# Fitting a minibinder to an EthD domain-containing protein

This site on an EthD domain-containing protein poses a mixed chemical problem: charged side chains, exposed backbone and small nonpolar surfaces lie side by side. A binder must shed water to touch any of them, and each contact has to repay that cost. Here the binder has 78 residues and two main helices. All structures are modelled, and all effects on binding are computed from those models, not measured.

Target sequence: MPDPKGLLLVTMEPPASLEDEFNDWYDTEHAPQRRALPGFESASRWVCLAGWPRWLALYDMTSPAAVDTPEYRAVSGSNGTPWSRRVLPRTVGRERVVARQIAPGSATARPVAEVARLVAARYPGQPGPGAVAALVERAGTLPGLLQLRAFATLGADETWVLADYARPLPQDRAVEAFAALGEGGATTLNLYAPYRRGPAA

Starting binder sequence: MSDDFEFAQREFNKKRRKIRRKLLKALRKLAKKKRDGGASDDDAEELARKVNKFERKLHRMRAEMREKARSDDGDLEF

The two are predicted to dock like this:
Amino acid sequence: MPDPKGLLLVTMEPPASLEDEFNDWYDTEHAPQRRALPGFESASRWVCLAGWPRWLALYDMTSPAAVDTPEYRAVSGSNGTPWSRRVLPRTVGRERVVARQIAPGSATARPVAEVARLVAARYPGQPGPGAVAALVERAGTLPGLLQLRAFATLGADETWVLADYARPLPQDRAVEAFAALGEGGATTLNLYAPYRRGPAA
Amino acid sequence: MSDDFEFAQREFNKKRRKIRRKLLKALRKLAKKKRDGGASDDDAEELARKVNKFERKLHRMRAEMREKARSDDGDLEF
């Protein structure tokens, strides 16, 4: 059996006065460094419309082991660049999740250009495929569902769900549809729009 | 980055998650009330006040943490 795909999910929020520098740092140094690492298949950034913190970065990986390489260690933690060491301590709401993809096993991130909204939700427990299938059905009652993926967090009894939608979502309907996974009630339920800063021309 | 600030961030995140869970429960109940046609009754108004209370508490917590981060954004040790 091939190893499951991995996910690195990172949230944070800079002070408002540093948000332009934070985004410059992320777009020109931080995300490209990660995207160039062995085992990193994609990188995308998202801005929170409902929930907190304001910024989410998602990295699809060939497996969760992609964060255990010498190359990853060389650009992470105490080995961060001077710019990273300037920016990161000023952020709040930092969470870092490494997870394995559990459903659908071979699915990849949808191209960001296809996505109008992303729901990201966290649940206690790691329930079986029936619970995920039931959530897919509820998510499908909202128009524009492109894909729902589920991930088991490494080192915690916890599941993350990422659901891509081609159309804007009403927040109250999203809260209702994603309220639970199996017996577990959501402990995080955030709504995002894609963030992409192209070259100024 | 300071070990004290990282500890404060972990404790902040744990506390925020607890309040967020309560907020999500209240939002779910309020959405059900609106769907069932009772959005203006006393129970729906109480749920809306509870939602606002949790949102204000989360807002205050975030502001406090941002101020602490700003106060600690001096020199990093290398």

Each design is compared with the working design, the best so far, and every replacement is in the binder.

## Helix 1 along the target's loop and strands

Gln9 in helix 1 hydrogen-bonds to the backbone of target Thr91 and Gly93. What does Gln9→Glu do?

Result: The replacement is computed to be unfavorable, and the starting design stays. No reliable bound arrangement emerges. Glutamate has a similar shape but lacks the amide's hydrogen-bond donor, and its charge is probably costly beside backbone carbonyls.

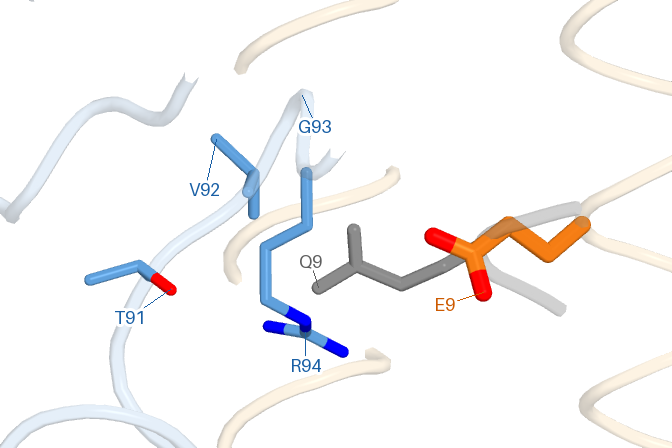
Gln9→Glu near target Thr91, Gly93 and Arg94, with the old side chain gray, the new one orange and target residues blue. These views use one predicted model apiece and draw its polar contacts as dashes; some don't hold up in repeat predictions, and the text doesn't count them.

Further along helix 1, Arg21 grazes target Ala186 and Thr187, while Leu24 rests on Ala186, Thr188 and Leu189. How does Arg21→Asn with Leu24→Asn fare?

Result: Computed binding goes down, and the pair is dropped. The model cannot place this binder with confidence. Losing leucine's nonpolar contact is a plausible cause, though neither replacement is tested alone.

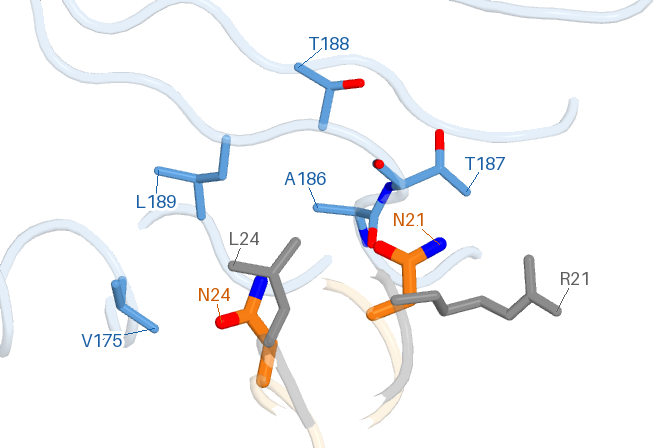
Leu24→Asn and Arg21→Asn, laid onto the earlier pose near target Ala186, Thr187, Thr188 and Leu189.

Gln9 still bonds to the target's loop backbone, and Asp73 in helix 2 forms a salt bridge with target Arg90. What follows from Gln9→Asn with Asp73→Ala?

Result: The predicted gain is large, and this becomes the working design. Asn9 hydrogen-bonds to the backbone of Gly93 and Arg94 and lies against Arg94. Ala73 keeps touching Arg90 without the bridge, and binder Phe5 meets target Pro89. The shorter amide may fit the loop better, but the credit belongs to the pair.

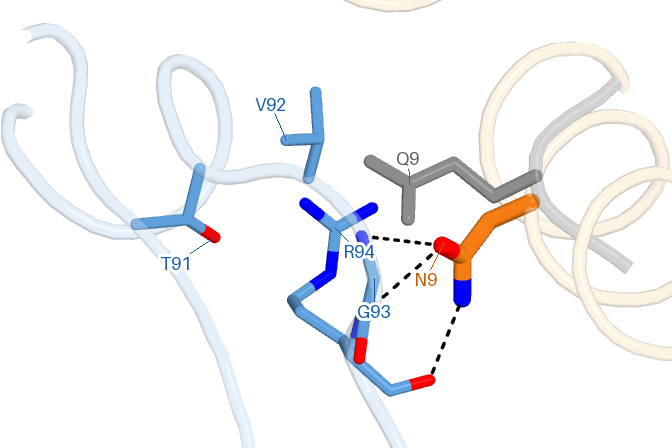
Gln9→Asn beside target Thr91, Val92, Gly93 and Arg94.

## Helix 2 and the target's prolines

Arg66 in helix 2 makes a salt bridge with target Glu13. What is the effect of Arg66→Met?

Result: It is computed to be favorable and joins the working design. Met66 settles against target Glu13, Pro14, Pro15 and Val92, while binder Arg16 gains a hydrogen bond to the Gly93 backbone. Covering this largely nonpolar patch seems worth more than the ion pair.

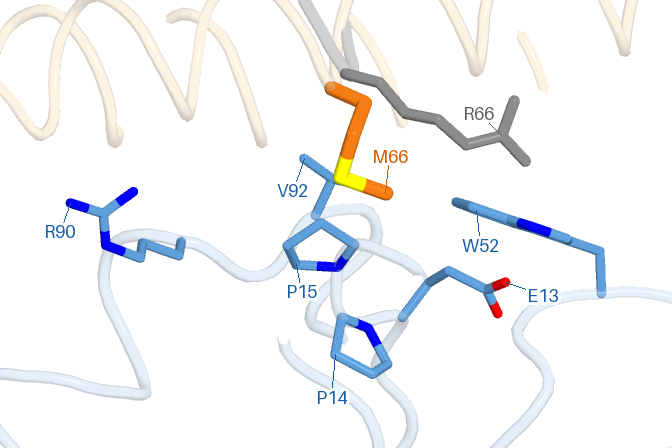
Arg66→Met among target Glu13, Pro14, Pro15 and Val92.

A turn away, Arg70 has no lasting contact with the target. How does Arg70→Leu compare?

Result: Computed binding is about level, so Arg70 stays. Leu70 reaches target Pro15 and Arg90, while binder Met1 leaves target Leu88. The added contact brings no evident net benefit.

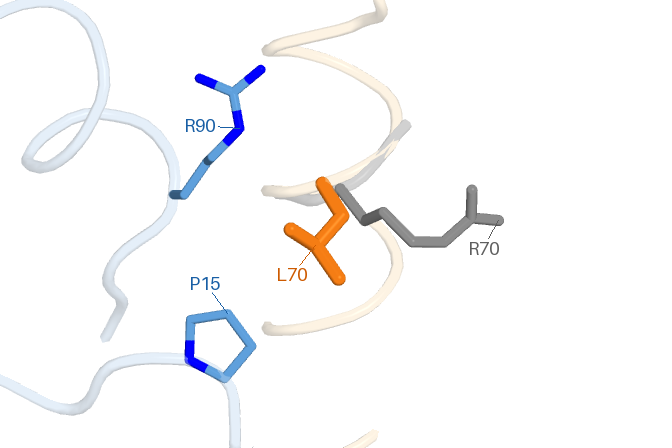
Arg70→Leu near target Pro15 and Arg90.

## The flanks and middle of the interface

In helix 1, Leu27 brushes target Gln171 and Val175, and Arg28 leans on Ala179. Met65 in helix 2 touches target Val92. What comes of combining Leu27→Tyr, Arg28→Ala and Met65→Gln?

Result: Computed binding goes up, and all three enter the working design. Tyr27 lies across Gln171, Asp172 and Val175, Ala28 only skims the target, and Gln65 stays on Val92. Some contacts lapse, including binder Arg16's backbone bond. The broad ring may cover the target helix better, although its share cannot be separated.

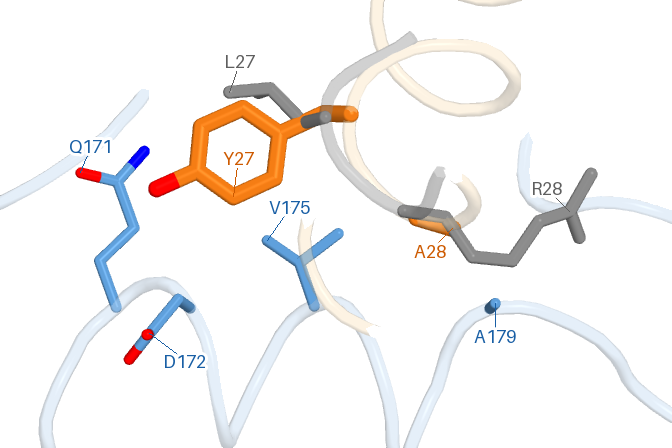
Leu27→Tyr and Arg28→Ala facing target Gln171, Asp172, Val175 and Ala179.

Asn9 bonds to the backbone of target Gly93 and Arg94, and Arg62 in helix 2 rests against target Trp52. What happens with Asn9→Ser and Arg62→Glu?

Result: The prediction hardly moves, and neither is kept. Ser9 makes only slight contact with Arg94, while Glu62 still meets Trp52. Binder Arg16 loses its salt bridge to target Glu95, and binder Asp75 gains one to Arg90. Either these shifts offset each other or Asn9's bonds are not essential.

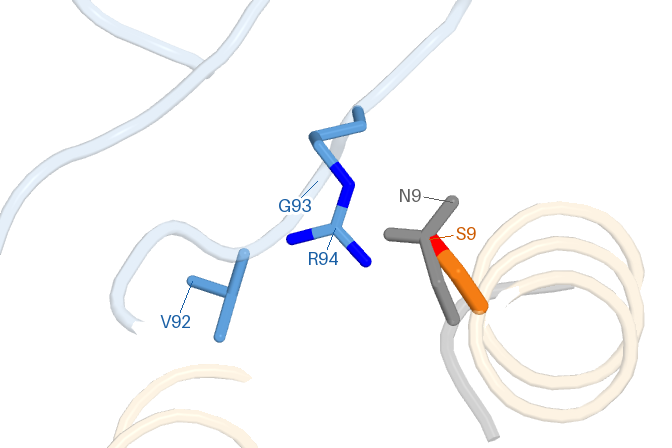
Asn9→Ser beside target Val92, Gly93 and Arg94.

Arg70 still lacks a steady partner. What does Arg70→Leu do now that the working design carries Tyr27, Ala28 and Gln65?

Result: It is again computed to be neutral and is left out. Leu70 touches target Pro15 and Arg90 as before, which suggests that this spot contributes little.

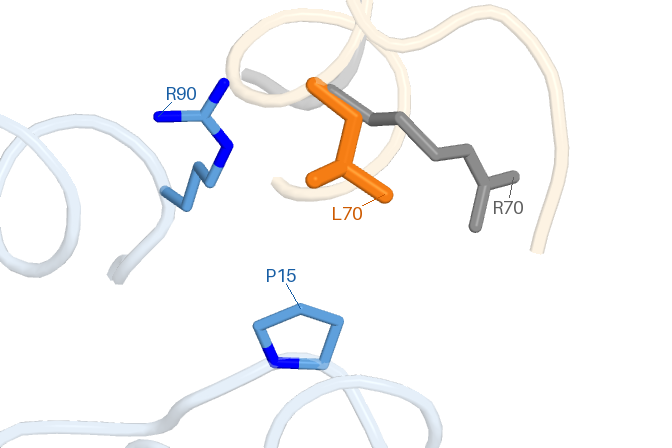
Arg70→Leu with target Pro15 and Arg90.

Met66 covers target Glu13, Pro14, Pro15 and Val92. How does the interface respond to Met66→Asn?

Result: The predicted loss is large, so Met66 stays. Asn66 only grazes Val92, and binder Asn9 loses its bond to Gly93. Binder Arg62 pairs with Glu13 but also nears the like charge of target Arg54. Taken with the arginine comparison, this suggests that the patch needs both reach and nonpolar surface.

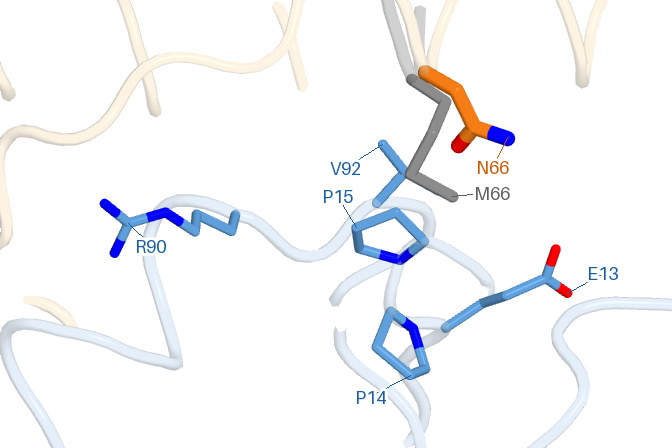
Met66→Asn near target Glu13, Pro14, Pro15 and Val92.

Ala31 in helix 1 touches target Asp172. What difference does Ala31→Leu make?

Result: Essentially none is predicted, and Ala31 remains. Leu31 extends to target Val175 and Glu176. Binder Tyr27 gains a hydrogen bond to Asp172 but stops lying against Gln171 and Asp172, so the neighbors may simply trade contacts.

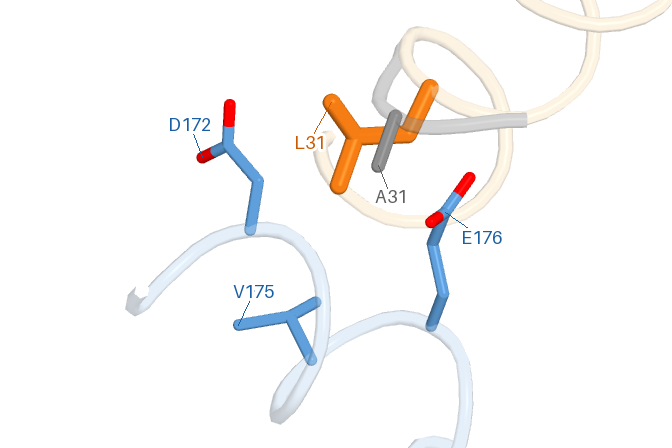
Ala31→Leu facing target Asp172, Val175 and Glu176.

In helix 1, Asn13 sits against target Gly93 and Glu95 and bonds to the Arg94 backbone, while Arg35 forms a salt bridge with target Glu176. How do Asn13→Gln and Arg35→Tyr fare together?

Result: They are computed to be unfavorable and are set aside. Gln13 keeps only faint contacts, and binder Asn9 loses its bond to Gly93. Tyr35 hydrogen-bonds to target Asp172 and touches Arg173. The longer amide may disturb the loop fit, but the lost salt bridge could also be responsible.

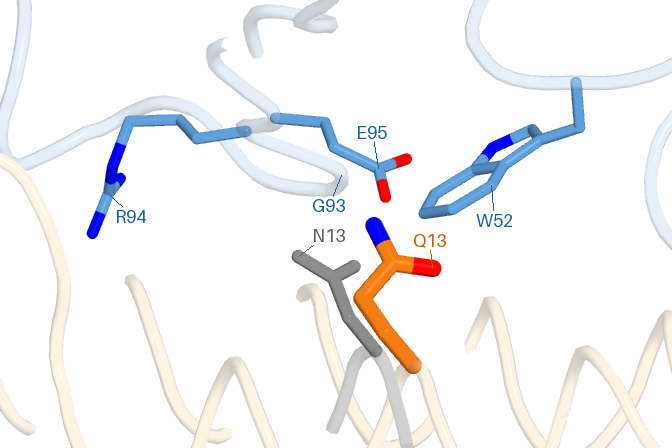
Asn13→Gln near target Trp52, Gly93, Arg94 and Glu95.

## The binder's ends and helical faces

Near the start of helix 1, Phe5 contacts target Pro89 and Arg94. Leu23, further along, has no steady partner. What follows from Phe5→Met with Leu23→Gln?

Result: A gain is predicted, and the working design takes both. Met5 only brushes those residues, and Gln23 stays clear of the target. Elsewhere, binder Met1 gains contact with Leu88 and Arg94, and Tyr27 hydrogen-bonds to Asp172. The replacements' own contacts do not explain the gain, which may be indirect.

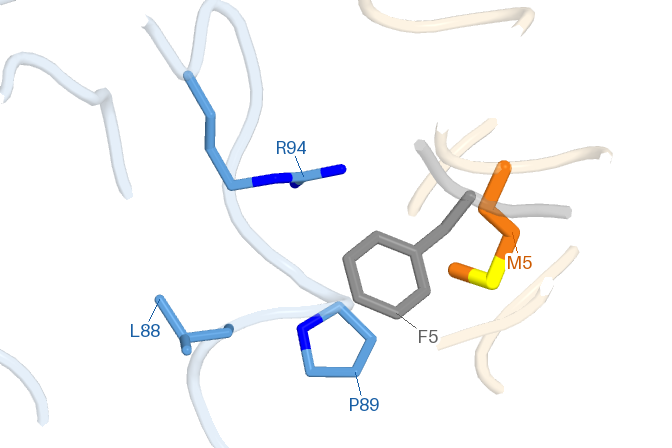
Phe5→Met near target Leu88, Pro89 and Arg94.

Leu24 rests on target Ala186, Thr188 and Leu189, and Lys34, later in helix 1, skims target Asp172. What is the effect of Leu24→Glu with Lys34→Leu?

Result: Computed binding goes down sharply, and both are discarded. No trustworthy placement is found. Burying a charge against uncharged strand residues is the likely problem, echoing the design with Asn24, though both designs carry a second replacement.

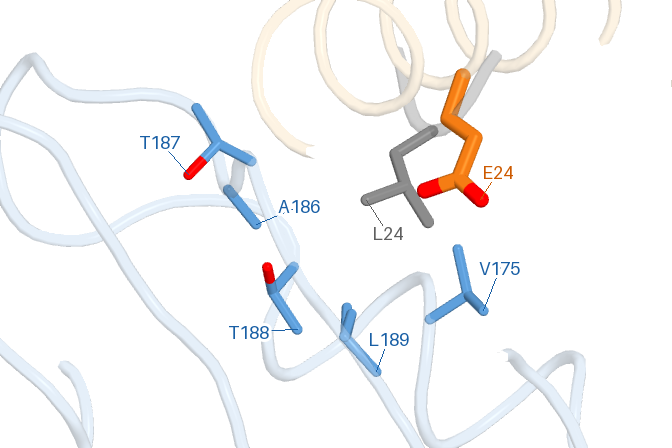
Leu24→Glu, laid onto the earlier pose near target Val175, Ala186, Thr188 and Leu189.

Lys32 in helix 1 grazes target Glu176. In helix 2, Asp43 has no steady contact and Arg62 meets target Trp52. How does the combination of Lys32→Ala, Asp43→Glu and Arg62→Ile compare?

Result: Computed binding stays about the same, and none is adopted. Ala32 touches Glu176, Glu43 finds no partner, and Ile62 lies against Trp52. Binder Arg16, Tyr27 and Ala73 lose polar contacts. Arginine, glutamate and isoleucine all meet Trp52, so position 62 appears tolerant.

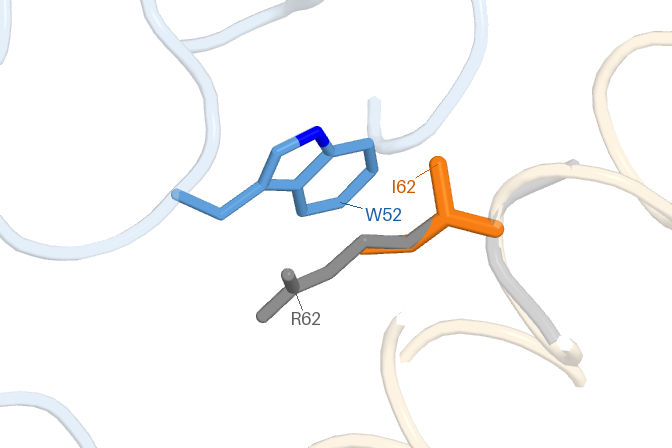
Arg62→Ile against target Trp52.

Ala31 touches target Asp172, and the backbone of Gly74, in the binder's tail, hydrogen-bonds to target Arg90. What comes of Ala31→Leu with Gly74→Glu?

Result: The pair is computed to be neutral and is not retained. Leu31 again adds Val175 and Glu176, while Glu74 has no lasting contact. Binder Ala73 loses its backbone bond and Leu76 lifts away, but Glu77 forms a salt bridge with Arg90. The tail seems to have alternative ways of meeting this arginine.

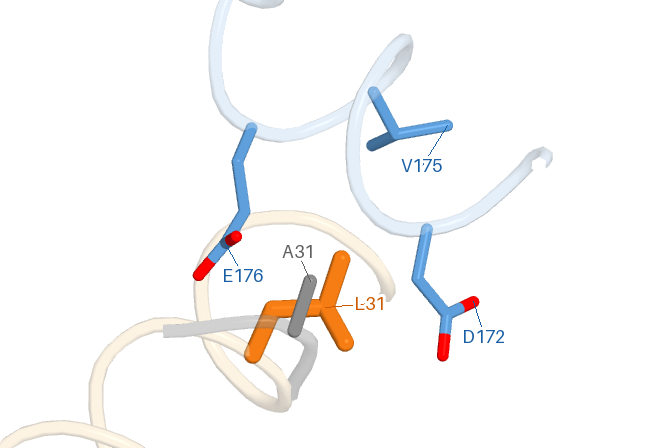
Ala31→Leu beside target Asp172, Val175 and Glu176.

Phe12 in helix 1 lies on target Trp52 and Gly93, and Leu76 in the tail lies on target Arg86 and Arg90. What do Phe12→Gln and Leu76→Glu do?

Result: There is little predicted change, and the working design stands. Neither new side chain holds a contact, and binder Asn9 and Arg16 lose polar links. New salt bridges, from binder Glu6 to Arg94 and binder Asp75 to Arg90, may compensate.

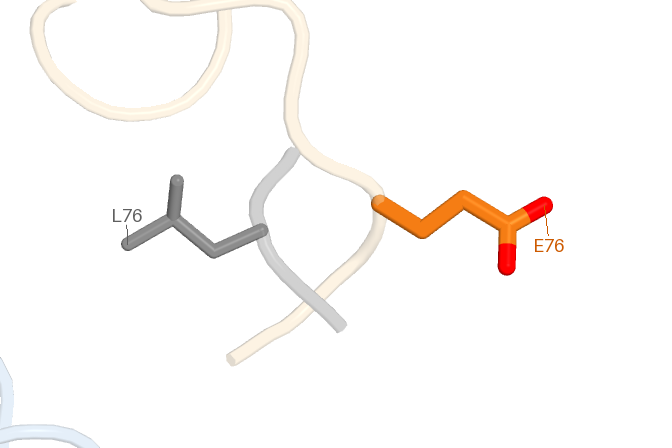
Leu76→Glu, with the old binder laid onto the new pose and no target residue close enough to draw.

Arg17 in helix 1 pairs with target Glu95 and lies against the like-charged Arg122. Leu24 covers target Ala186, Thr188 and Leu189. How does Arg17→Tyr with Leu24→Ile fare?

Result: Computed binding is about unchanged, so neither is carried forward. Tyr17 hydrogen-bonds to Glu95 and still touches Arg122, though binder Arg16 loses its bridge to Glu95. Ile24 keeps leucine's partners and adds Ala179 and Thr187, consistent with a position that accepts branched nonpolar side chains.

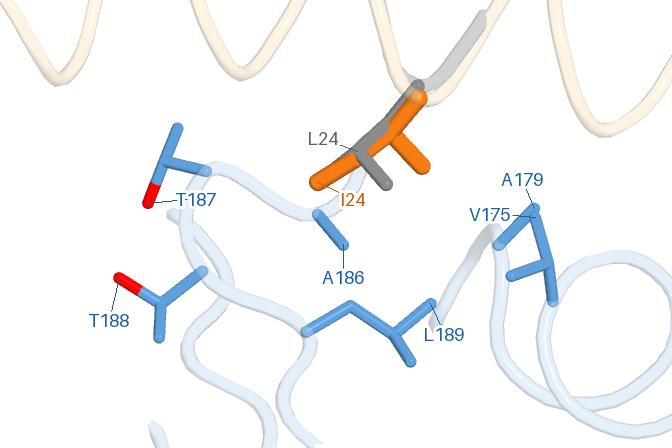
Leu24→Ile against target Ala179, Ala186, Thr187, Thr188 and Leu189.

## What this target wants

The best design overall carries Phe5→Met, Gln9→Asn, Leu23→Gln, Leu27→Tyr, Arg28→Ala, Met65→Gln, Arg66→Met and Asp73→Ala. It shows a large predicted gain over the start, with a confidently modelled interface.

Final binder sequence: MSDDMEFANREFNKKRRKIRRKQLKAYAKLAKKKRDGGASDDDAEELARKVNKFERKLHRMRAEQMEKARSDAGDLEF

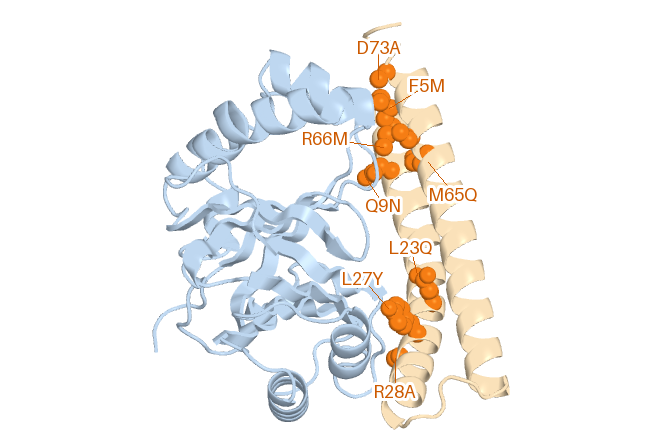
The whole final complex, with the target pale blue, the binder pale orange and side chains that differ from the start as orange spheres.

The predictions favor a long nonpolar side chain at binder position 66, over target Pro14, Pro15 and Val92, and a branched nonpolar one at 24, against target Ala186, Thr188 and Leu189. Along the target's Gly93 and Arg94 backbone, they favor short, neutral polar residues: asparagine at binder 9 and 13, with serine tolerated at 9. Binder Tyr27 against the target helix and Ala73 beside target Arg90 belong to favorable combinations. Only positions 9 and 66 have single replacements that shift the prediction, so the other preferences are less certain.

Binder Arg16, Arg17 and Arg35 supply salt bridges to target Glu95 and Glu176, though those to Glu95 can lapse without a predicted loss. Position 62 and the tail appear permissive, and leucine at 31 or 70 adds contact without computed benefit. The predictions argue against glutamate at 9, a short polar residue at 66 and, with less direct evidence, a polar or charged residue at 24.